Fitting an antibody to a bacterial DUF6998 protein

A protein surface that mixes long polar side chains with small nonpolar ones poses a double problem. A binder must cover the nonpolar patches closely while offering partners to the charges and amides it pulls away from water. The target here, a bacterial DUF6998 domain-containing protein, presents such a surface, and the binder is an antibody Fv. All structures and outcomes described here come from computation, and none has been measured.

Target sequence: MKHIEQVPAKIREIYKIVSELEDMFGRHFTPDGHMVGSIGEVLAAYHYNLELLPASAERHDAVTKDGINVQIKATQARTIGLRSKPEHLIVLHLRKDGTNVEVFNGPGKLAWEQAGKLQKNGQRSIGVAKLSQIMEALNDKVKLPRKP

Starting antibody: VH: DVQLQESGPSLVKPSQTLSLTCSVTGDTKTILFWSWIRKFPGNRLEYMGYVFDSELIDYNPSLKSRISITRDTSKNQYYLDLNSVTTEDTATYYCANFLAEYWGQGTLVTVSA VL: DIVLTQSPATLSVTPGNSVSLSCRASQSVSILFHWYQQKSHESPRLLIKYAKTLQSGIPSRFSGSGSGTDFTLSINSVETEDFGMYFCQQASDDTLTFGGGTKLEIK

Structure prediction before any mutation:
């Protein structure tokens, strides 16, 4: 929708303010928890033209115009956690300046099959390095289109 | 169409820090992982670690207490620091991207008193 | 760590003949498995990625096969430029490891 087009600029503004506060006080203001998740979801909705599902939705965060269900993960770390096998998976690495890097864009099965054992928190872990390898091996036809 | 080149000392004394630079040229837009690999006498290769993009590191556990890999995107360079070296660190050091599609020429570093 | 065992350690071949180089992993690495060549006085180069995918610029006489724990690099009609060291590598584990290498030499 109309406000979706403002998302990249708004996220960069957030990280600009975070950086200024960190410079002023020498303390960490980097978003974490729910905020990182929400930033990832709105950035992916912008880049991949997705409709966000209600926050209570299980397994998936968004859907494409064609009805493909998408799970979105945003990370500032080396790994992500998966609770279930997504239909389609988007993984974004969030940079400290509010920009992002596409780590994975493809069928969720491929990431799920290479994820580690189930951990106590109900998640299976997979690293960004492994996701990048799986994505490099994918046919571009199975990837969702991405706008800059 | 990417080129990598190692630079740094060829001789380091035991207990000192080995510091190497990798200079990168060409189209690096798709390269997110910047790594170091070394080859010992006797042809054994060891993957030392990487820096992802410019922020996240992952090191071979056998080196974790002694290794640092960093990157300066403004200079198109990344660096290896290996602390407290011994003669067993004598090797040819290569910079490479993660999958090692691109390798530097390699630089032999001898650790000797 | 995942141990990769390459065999044979040395393989002598007359140019024109075909050979196969073996690499076995101590546990499954799926297809996150790669082959490298290193000729004398050169840096290693990637030959085969993801077990079977030939890297751009590598001659079609090279091929890879296998998945899981058993992998093979095949060279059909060896040429004199093919002599040197061959290394396998796995990237399935957090700690990436290489095999000990196979030396391909003229018979």
């Amino acid at each position: 929708m109309k406000h979706i087009e403002q998302v990249p600029a708004k996220i960069r503004e957030i990280y600009k303010i975070v950086s200024e506060l960190e410079d002023m006080f020498g303390r960490h203001f980097t978003p974490d928890g729910h905020m990182v998740g929400s930033i990832g979801e709105v950035l992916a909705a912008y880049h991949y033209n997705l409709e966000l599902l209600p926050a209570s939705a299980e397994r998936h965060d968004a859907v494409t115009k064609d009805g493909i269900n998408v799970q979105i993960k945003a990370t500032q770390a080396r790994t992500i956690g998966l609770r279930s096998k997504p239909e389609h998976l988007i993984v974004l690495h969030l940079r400290k300046d509010g920009t992002n890097v596409e780590v994975f864009n493809g069928p969720g099965k491929l990431a799920w099959e290479q994820a580690g054992k189930l951990q106590k928190n109900g998640q299976r872990s997979i690293g960004v390095a492994k996701l990048s390898q799986i994505m490099e091996a994918l046919n571009d036809k199975v990837k969702l289109p991405r706008k800059p | 169409d990417v080129q990598l080149q190692e630079s740094g000392p060829s001789l380091v004394k035991p207990s000192q820090t080995l510091s190497l630079t990798c200079s990168v040229t060409g189209d690096t837009k798709t390269i997110l992982f910047w790594s170091w690999i070394r080859k010992f006498p006797g042809n054994r290769l060891e993957y030392m670690g990487y820096v992802f993009d410019s922020e996240l590191i992952d090191y071979n556990p056998s080196l974790k207490s002694r290794i640092s890999i960093t990157r300066d995107t403004s200079k198109n360079q990344y660096y290896l620091d290996l602390n407290s070296v011994t003669t067993e660190d004598t090797a040819t050091y290569y910079c490479a991207n993660f999958l090692a599609e691109y390798w530097g020429q390699g630089t032999l570093v001898t650790v000797s008193a | 760590d995942i141990v990769l065992t390459q065999s044979p350690a040395t393989l002598s071949v007359t140019p024109g003949n075909s050979v196969s180089l073996s690499c076995r992993a101590s546990q499954s690495v799926s297809i996150l498995f790669h082959w490298y060549q290193q000729k004398s006085h050169e840096s290693p180069r990637l030959l085969i990625k993801y077990a079977k995918t030939l890297q751009s610029g590598i001659p079609s006489r090279f091929s890879g096969s296998g998945s899981g724990t058993d992998f093979t690099l095949s060279i059909n009609s060896v040429e004199t430029e093919d002599f040197g060291m061959y290394f396998c590598q796995q990237a399935s584990d957090d700690t990436l490891t290489f095999g000990g290498g196979t030396k391909l030499e003229i018979k």

Numbering runs sequentially along each chain. Antibody residues are marked VH or VL, and unmarked residues belong to the target. The site comprises helical residues, including Q114 and much of the stretch from V128 to E136, the strand residues H93, R95, V101 and V103, and a loop from Q76 to R78. Each candidate is compared with the parent sequence, meaning the best design so far.

The first candidate is VH Y50M, in CDR-H2, where the tyrosine rests against A129. Given this replacement, the model expects diminished binding. Methionine finds no steady contact, and VH F33 and VH L56 lose some of their packing, although VH K29 and VH D53 gain hydrogen bonds. The rigid ring may help support its neighbours in a way that a flexible chain cannot.

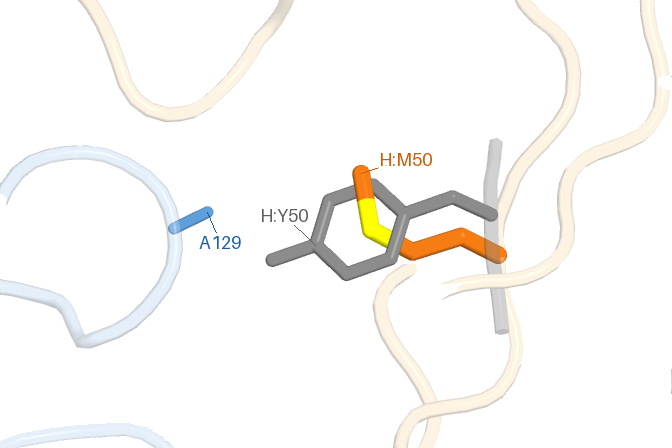
VH Y50M near A129, with the old side chain in gray, the new one in orange and the target in blue. Here and below, any dashes link polar atoms that lie close in one sampled model; the description keeps to bonds found in a majority of the models.

Next comes VH F33N with VL Y50K/A91S. VH F33 covers A129 and S132. VL Y50 lies along Q133 and A137, hydrogen bonding to the Q133 backbone and to E136, while the VL A91 backbone bonds to Q133. Against the target, this variant is predicted to perform far worse than the parent sequence. The model cannot place it reliably. Losing two aromatic rings at the helix is a plausible cause, but the three replacements cannot be judged separately.

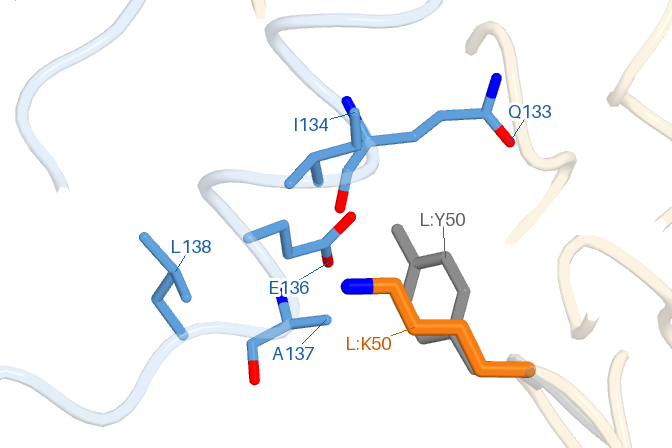
VL Y50K, overlaid on the earlier design's pose, beside Q133, E136 and A137.

VH F33T alone changes the CDR-H1 ring that covers A129 and S132. The predicted binding verdict is much worsened, and no dependable complex emerges. Such small target side chains leave room for a broad, flat partner, and threonine is probably too short and polar to fill it.

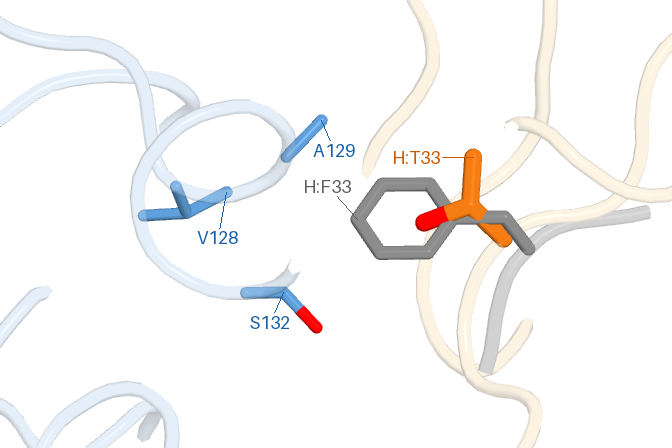
VH F33T with target residues V128, A129 and S132.

VH F33Y keeps the ring over A129 and S132 and adds a hydroxyl. The antibody bearing it is expected to engage the target far less tightly than the parent sequence does. Its placement is again uncertain, so a ring alone is not enough. The hydroxyl may crowd the site or be buried without a partner.

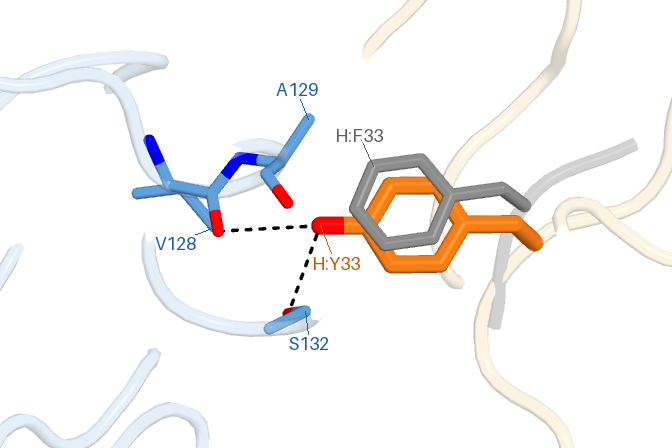
VH F33Y with target residues V128, A129 and S132.

VL S92R alters a CDR-L3 serine whose backbone hydrogen bonds to K130. With arginine introduced, predicted affinity falls sharply, and the model settles on no clear arrangement. Arginine has the same backbone groups, so the likely trouble is its long, positive side chain beside a lysine.

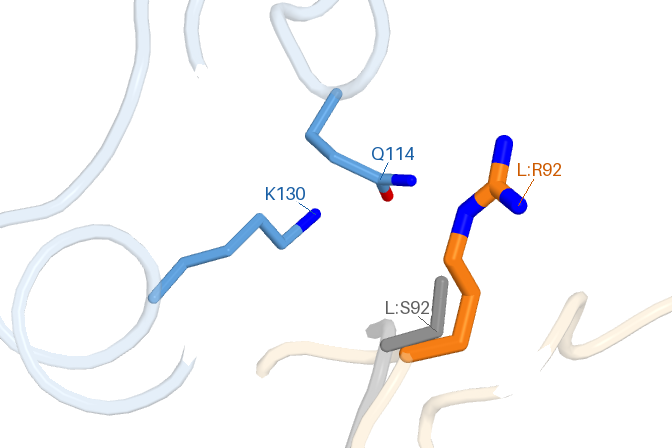
VL S92R near Q114 and K130.

Another candidate joins VH Y50W/L56Y with VL S92N. VH Y50 touches A129, VH L56 nestles among Q76, A77, R78 and H93, and VL S92 makes its backbone bond to K130. Predicted binding drops steeply, leaving no trustworthy geometry to inspect. Two enlarged side chains might overfill the space around CDR-H2, though no single replacement can be blamed.

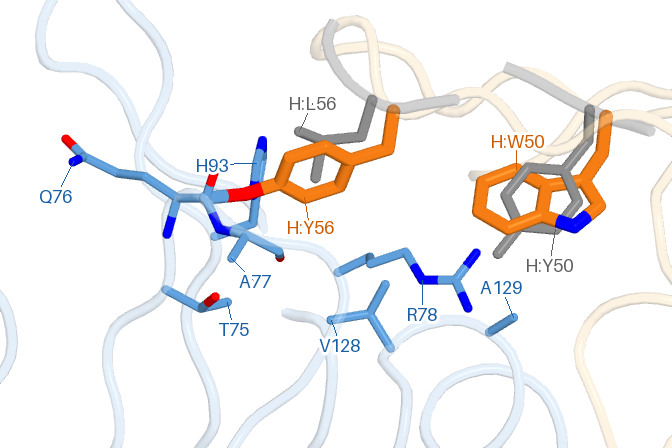
VH Y50W/L56Y among Q76, A77, R78, H93 and A129.

VH F33Y/E55F with VL Y50Q changes the ring over A129 and S132, a glutamate that only grazes the stretch from H93 to K96, and the tyrosine bonded to Q133 and E136. Given these replacements, the model expects greatly diminished binding and cannot orient the antibody with confidence. VH F33Y does this by itself, so little is learned about the other two.

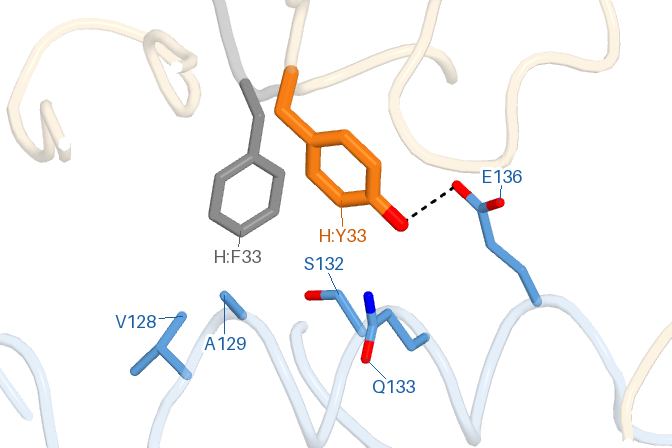
VH F33Y and the target residues V128, A129, S132, Q133 and E136.

The next candidate pairs VH F98R with VL Y50N/S92P. VH F98, in CDR-H3, lies against A129 and Q133, and the two VL residues bond to Q133, E136 and K130. This variant is predicted to perform far worse than the parent sequence, with no well-defined complex. It removes two rings and puts backbone-restricting proline at a backbone contact, and any of these changes could be responsible.

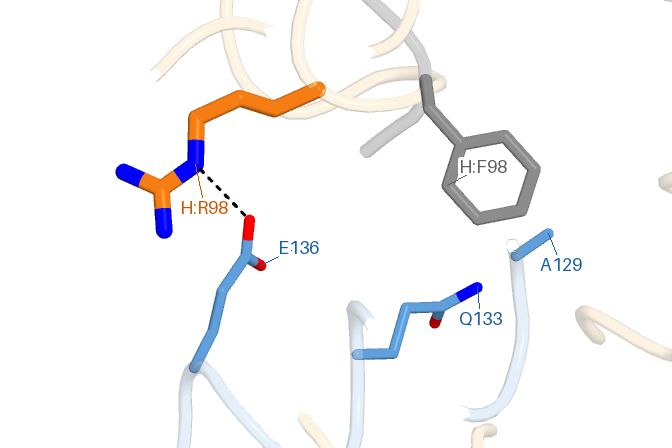
VH F98R near A129, Q133 and E136.

VH L99H replaces a CDR-H3 leucine that leans on E136. The computed verdict on binding is that it worsens. Yet histidine hydrogen bonds to S132 and E136 and also touches Q133. Nearby, VL Y50 gains a bond to Q133, while VL A91 trades its backbone bond for simple contact. The contacts do not clearly explain the decline, though the lost backbone bond or the cost of burying a polar ring may contribute.

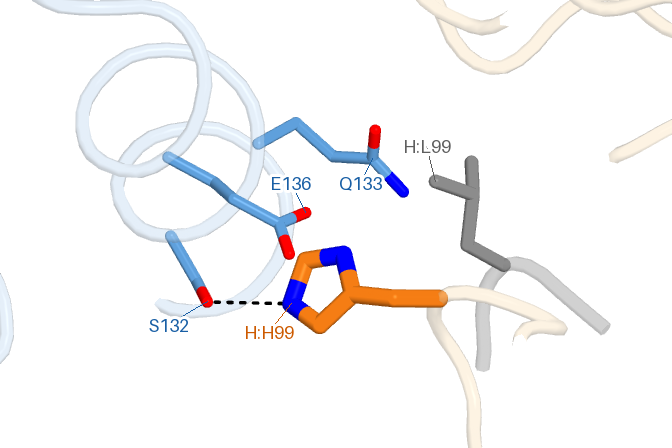
VH L99H alongside S132, Q133 and E136.

VH F33Q puts a flexible amide in place of the ring on A129 and S132. This antibody is expected to engage the target much less tightly than the parent sequence, and its position is unresolved. Threonine, tyrosine and glutamine differ widely in shape but all add a polar group, which suggests a snug, nonpolar space.

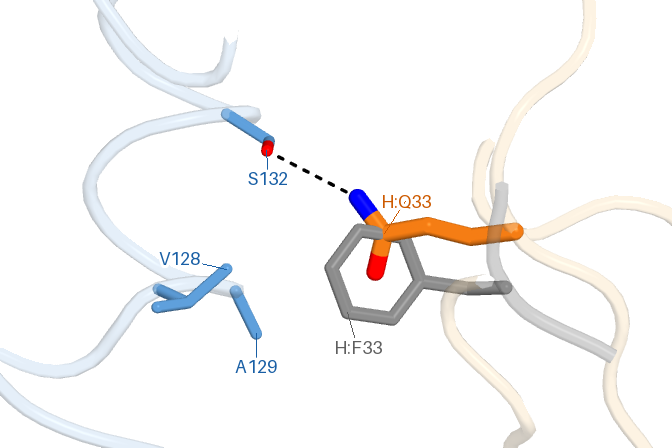
VH F33Q with target residues V128, A129 and S132.

VH F33Q/Y50R with VL Y50S replaces both VH rings that touch A129 and the VL ring along Q133 and A137. With these introduced, predicted affinity falls a long way, and the model offers no credible complex. VH F33Q is enough to account for this, masking whatever the other replacements do.

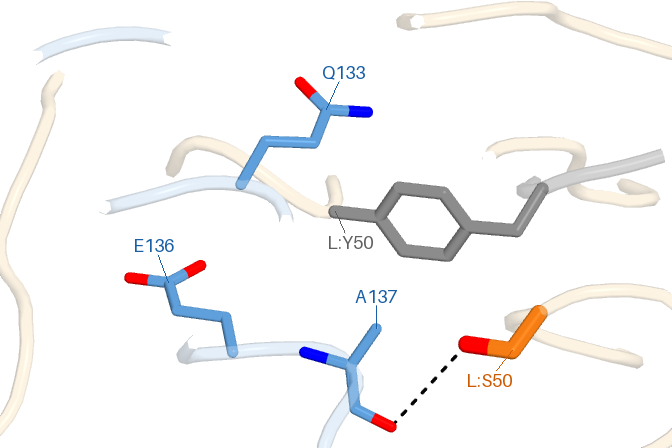
VL Y50S next to Q133, E136 and A137.

VH D58N changes a CDR-H2 aspartate that only brushes R78. Given this replacement, predicted binding rises. Asparagine lies against R78 and hydrogen bonds to it, while VH D53 settles onto R95 and VH Y50 loses its contact with A129. Giving up a negative charge near arginine may seem odd, but the aspartate forms no salt bridge, and a neutral amide probably costs less to take out of water. This candidate becomes the parent sequence.

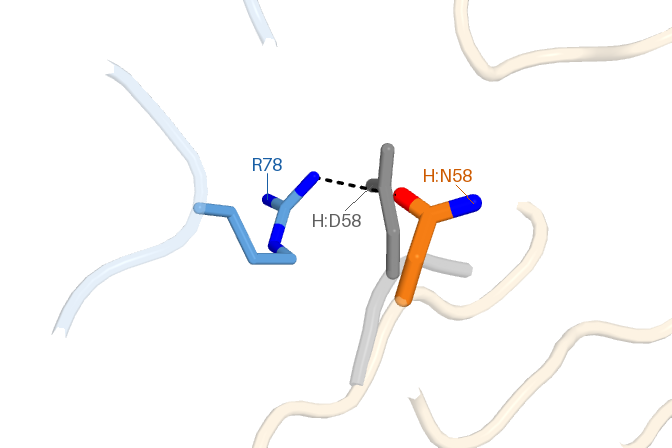
VH D58N beside R78.

VH F52L replaces a CDR-H2 ring that spans H93 and V128. Here the model expects diminished binding. Leucine still meets H93 but no longer reaches V128. VH F33 slips off S132 and VH I57 loses its backbone bond to R78, although VH D53 gains a bond to H93. Bridging strand and helix seems to need the reach of the ring.

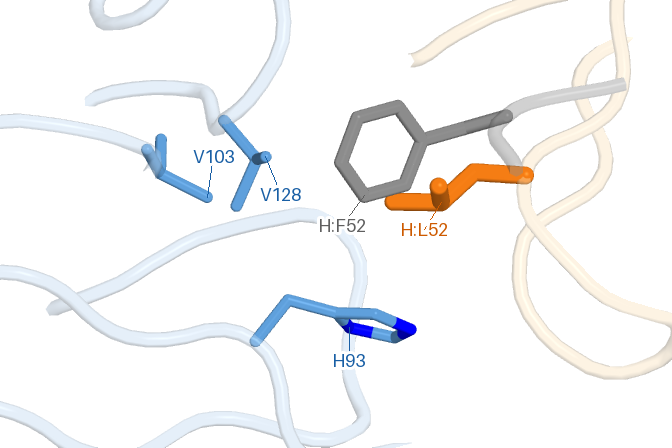
VH F52L among H93, V103 and V128.

VH D53Y/E55D/I57Q alters three CDR-H2 residues. VH D53 forms a salt bridge with R95, VH E55 now rests on K96, and the VH I57 backbone bonds to R78. This variant is predicted to perform far worse than the parent sequence, and it cannot be placed with any certainty. Removing the charged partner of R95 is a reasonable suspect, but that change is not isolated.

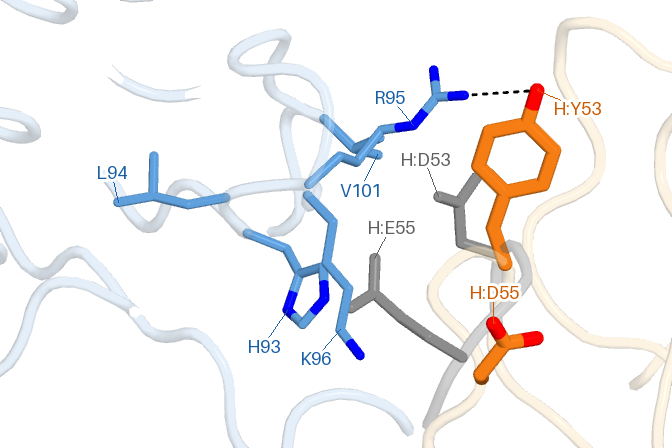
VH D53Y/E55D facing H93, R95, K96 and V101.

VL A91S, now on its own, adds a hydroxyl to the CDR-L3 residue whose backbone bonds to Q133. The predicted binding verdict is improved. Serine keeps the backbone bond and adds a side-chain bond to the same glutamine, probably because it is small enough to do so without disturbing the loop. Its earlier appearance was alongside the loss of two rings, which evidently hid the benefit. VL A91S joins VH D58N in the parent sequence.

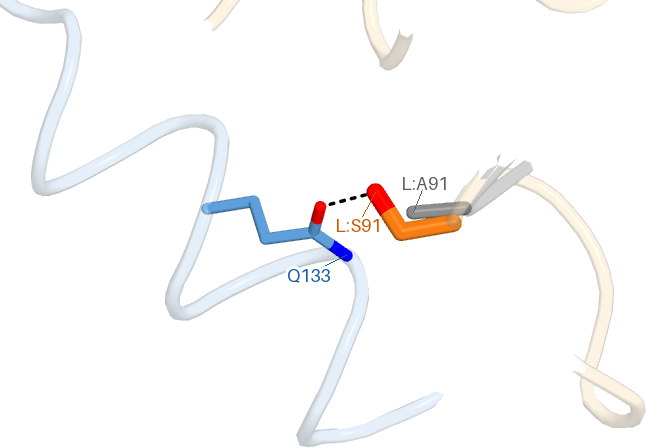
VL A91S beside Q133.

VL L32R replaces a CDR-L1 leucine that now touches both K130 and Q133. The antibody bearing it is expected to engage the target far less tightly than the parent sequence, and no reliable complex is found. As at VL 92, a positive charge near K130 is a likely liability, and a nonpolar contact is given up as well.

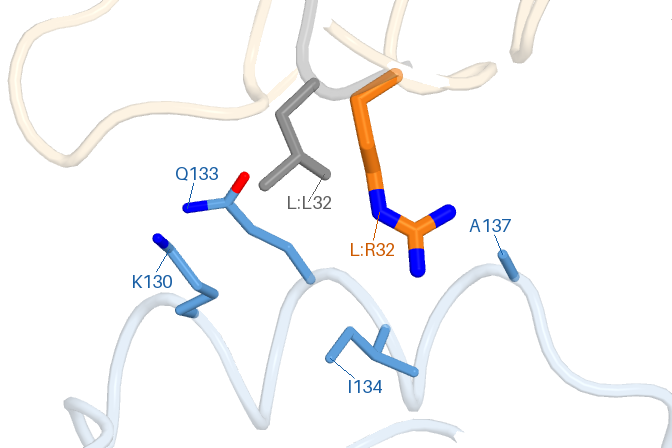
VL L32R near K130, Q133, I134 and A137.

VH E55D is then combined with VL L32F/S92N. In the parent sequence, VH E55 hydrogen bonds to H93 and forms a salt bridge with K96, VL L32 touches K130 and Q133, and the VL S92 backbone bonds to K130. With these replacements introduced, predicted affinity rises. VL F32 extends the packing to Q114 and I134, and VL N92 adds a side-chain bond to K130 while keeping the backbone one. VH D55 retains H93 but lets go of K96. Elsewhere, VL D94 gains a salt bridge with R78 and VH L56 leaves Q76. Neutral groups appear to suit the surroundings of K130, though the credit belongs to the set, and all three replacements are kept.

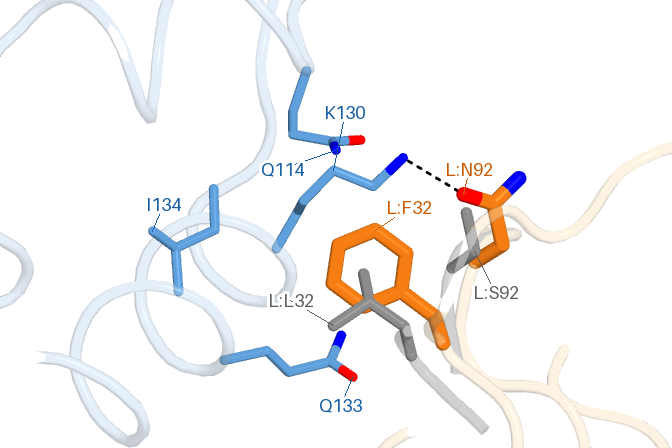
VL L32F/S92N around Q114, K130, Q133 and I134.

The best design overall therefore carries VH E55D/D58N and VL L32F/A91S/S92N. It is predicted to bind far better than the starting antibody, with a confidently modelled interface.

Final antibody: VH: DVQLQESGPSLVKPSQTLSLTCSVTGDTKTILFWSWIRKFPGNRLEYMGYVFDSDLINYNPSLKSRISITRDTSKNQYYLDLNSVTTEDTATYYCANFLAEYWGQGTLVTVSA VL: DIVLTQSPATLSVTPGNSVSLSCRASQSVSIFFHWYQQKSHESPRLLIKYAKTLQSGIPSRFSGSGSGTDFTLSINSVETEDFGMYFCQQSNDDTLTFGGGTKLEIK

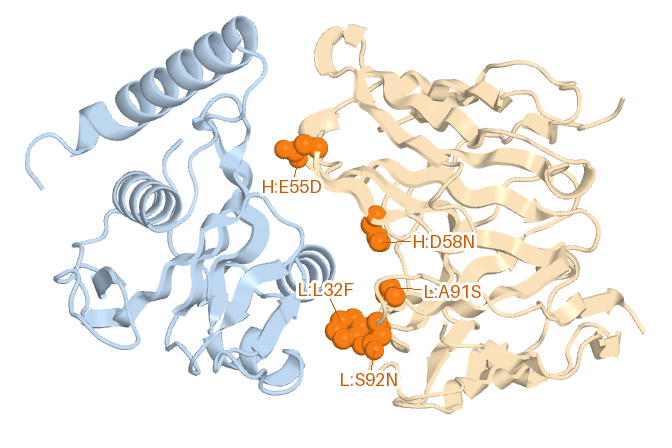
The whole final complex, with the target in pale blue, the antibody in pale orange and the side chains that differ from the start as orange spheres.

For this target, the predictions favor aromatic cover over the helix and the neighbouring strand. The firmest preferences are phenylalanine at VH 33, over A129 and S132, and at VH 52, between H93 and V128. Tyrosine is preferred to methionine at VH 50, and leucine to histidine at VH 99, although neither touches the target steadily in the final model. VH F98 and VL Y50 against Q133, and the salt bridges from VH D53 to R95 and VL K49 to E136, also look worth keeping, but none is tested alone.

Around these, the predictions favor compact, neutral hydrogen-bonding groups: asparagine at VH 58 for R78 and serine at VL 91 for Q133. As a set, they also favor phenylalanine at VL 32 and asparagine at VL 92 around K130, with aspartate at VH 55 by H93. They argue against polar groups at VH 33, a smaller side chain at VH 52, and arginine at VL 32 or VL 92. New hydrogen bonds appear most useful when they leave the existing rings and backbone bonds in place.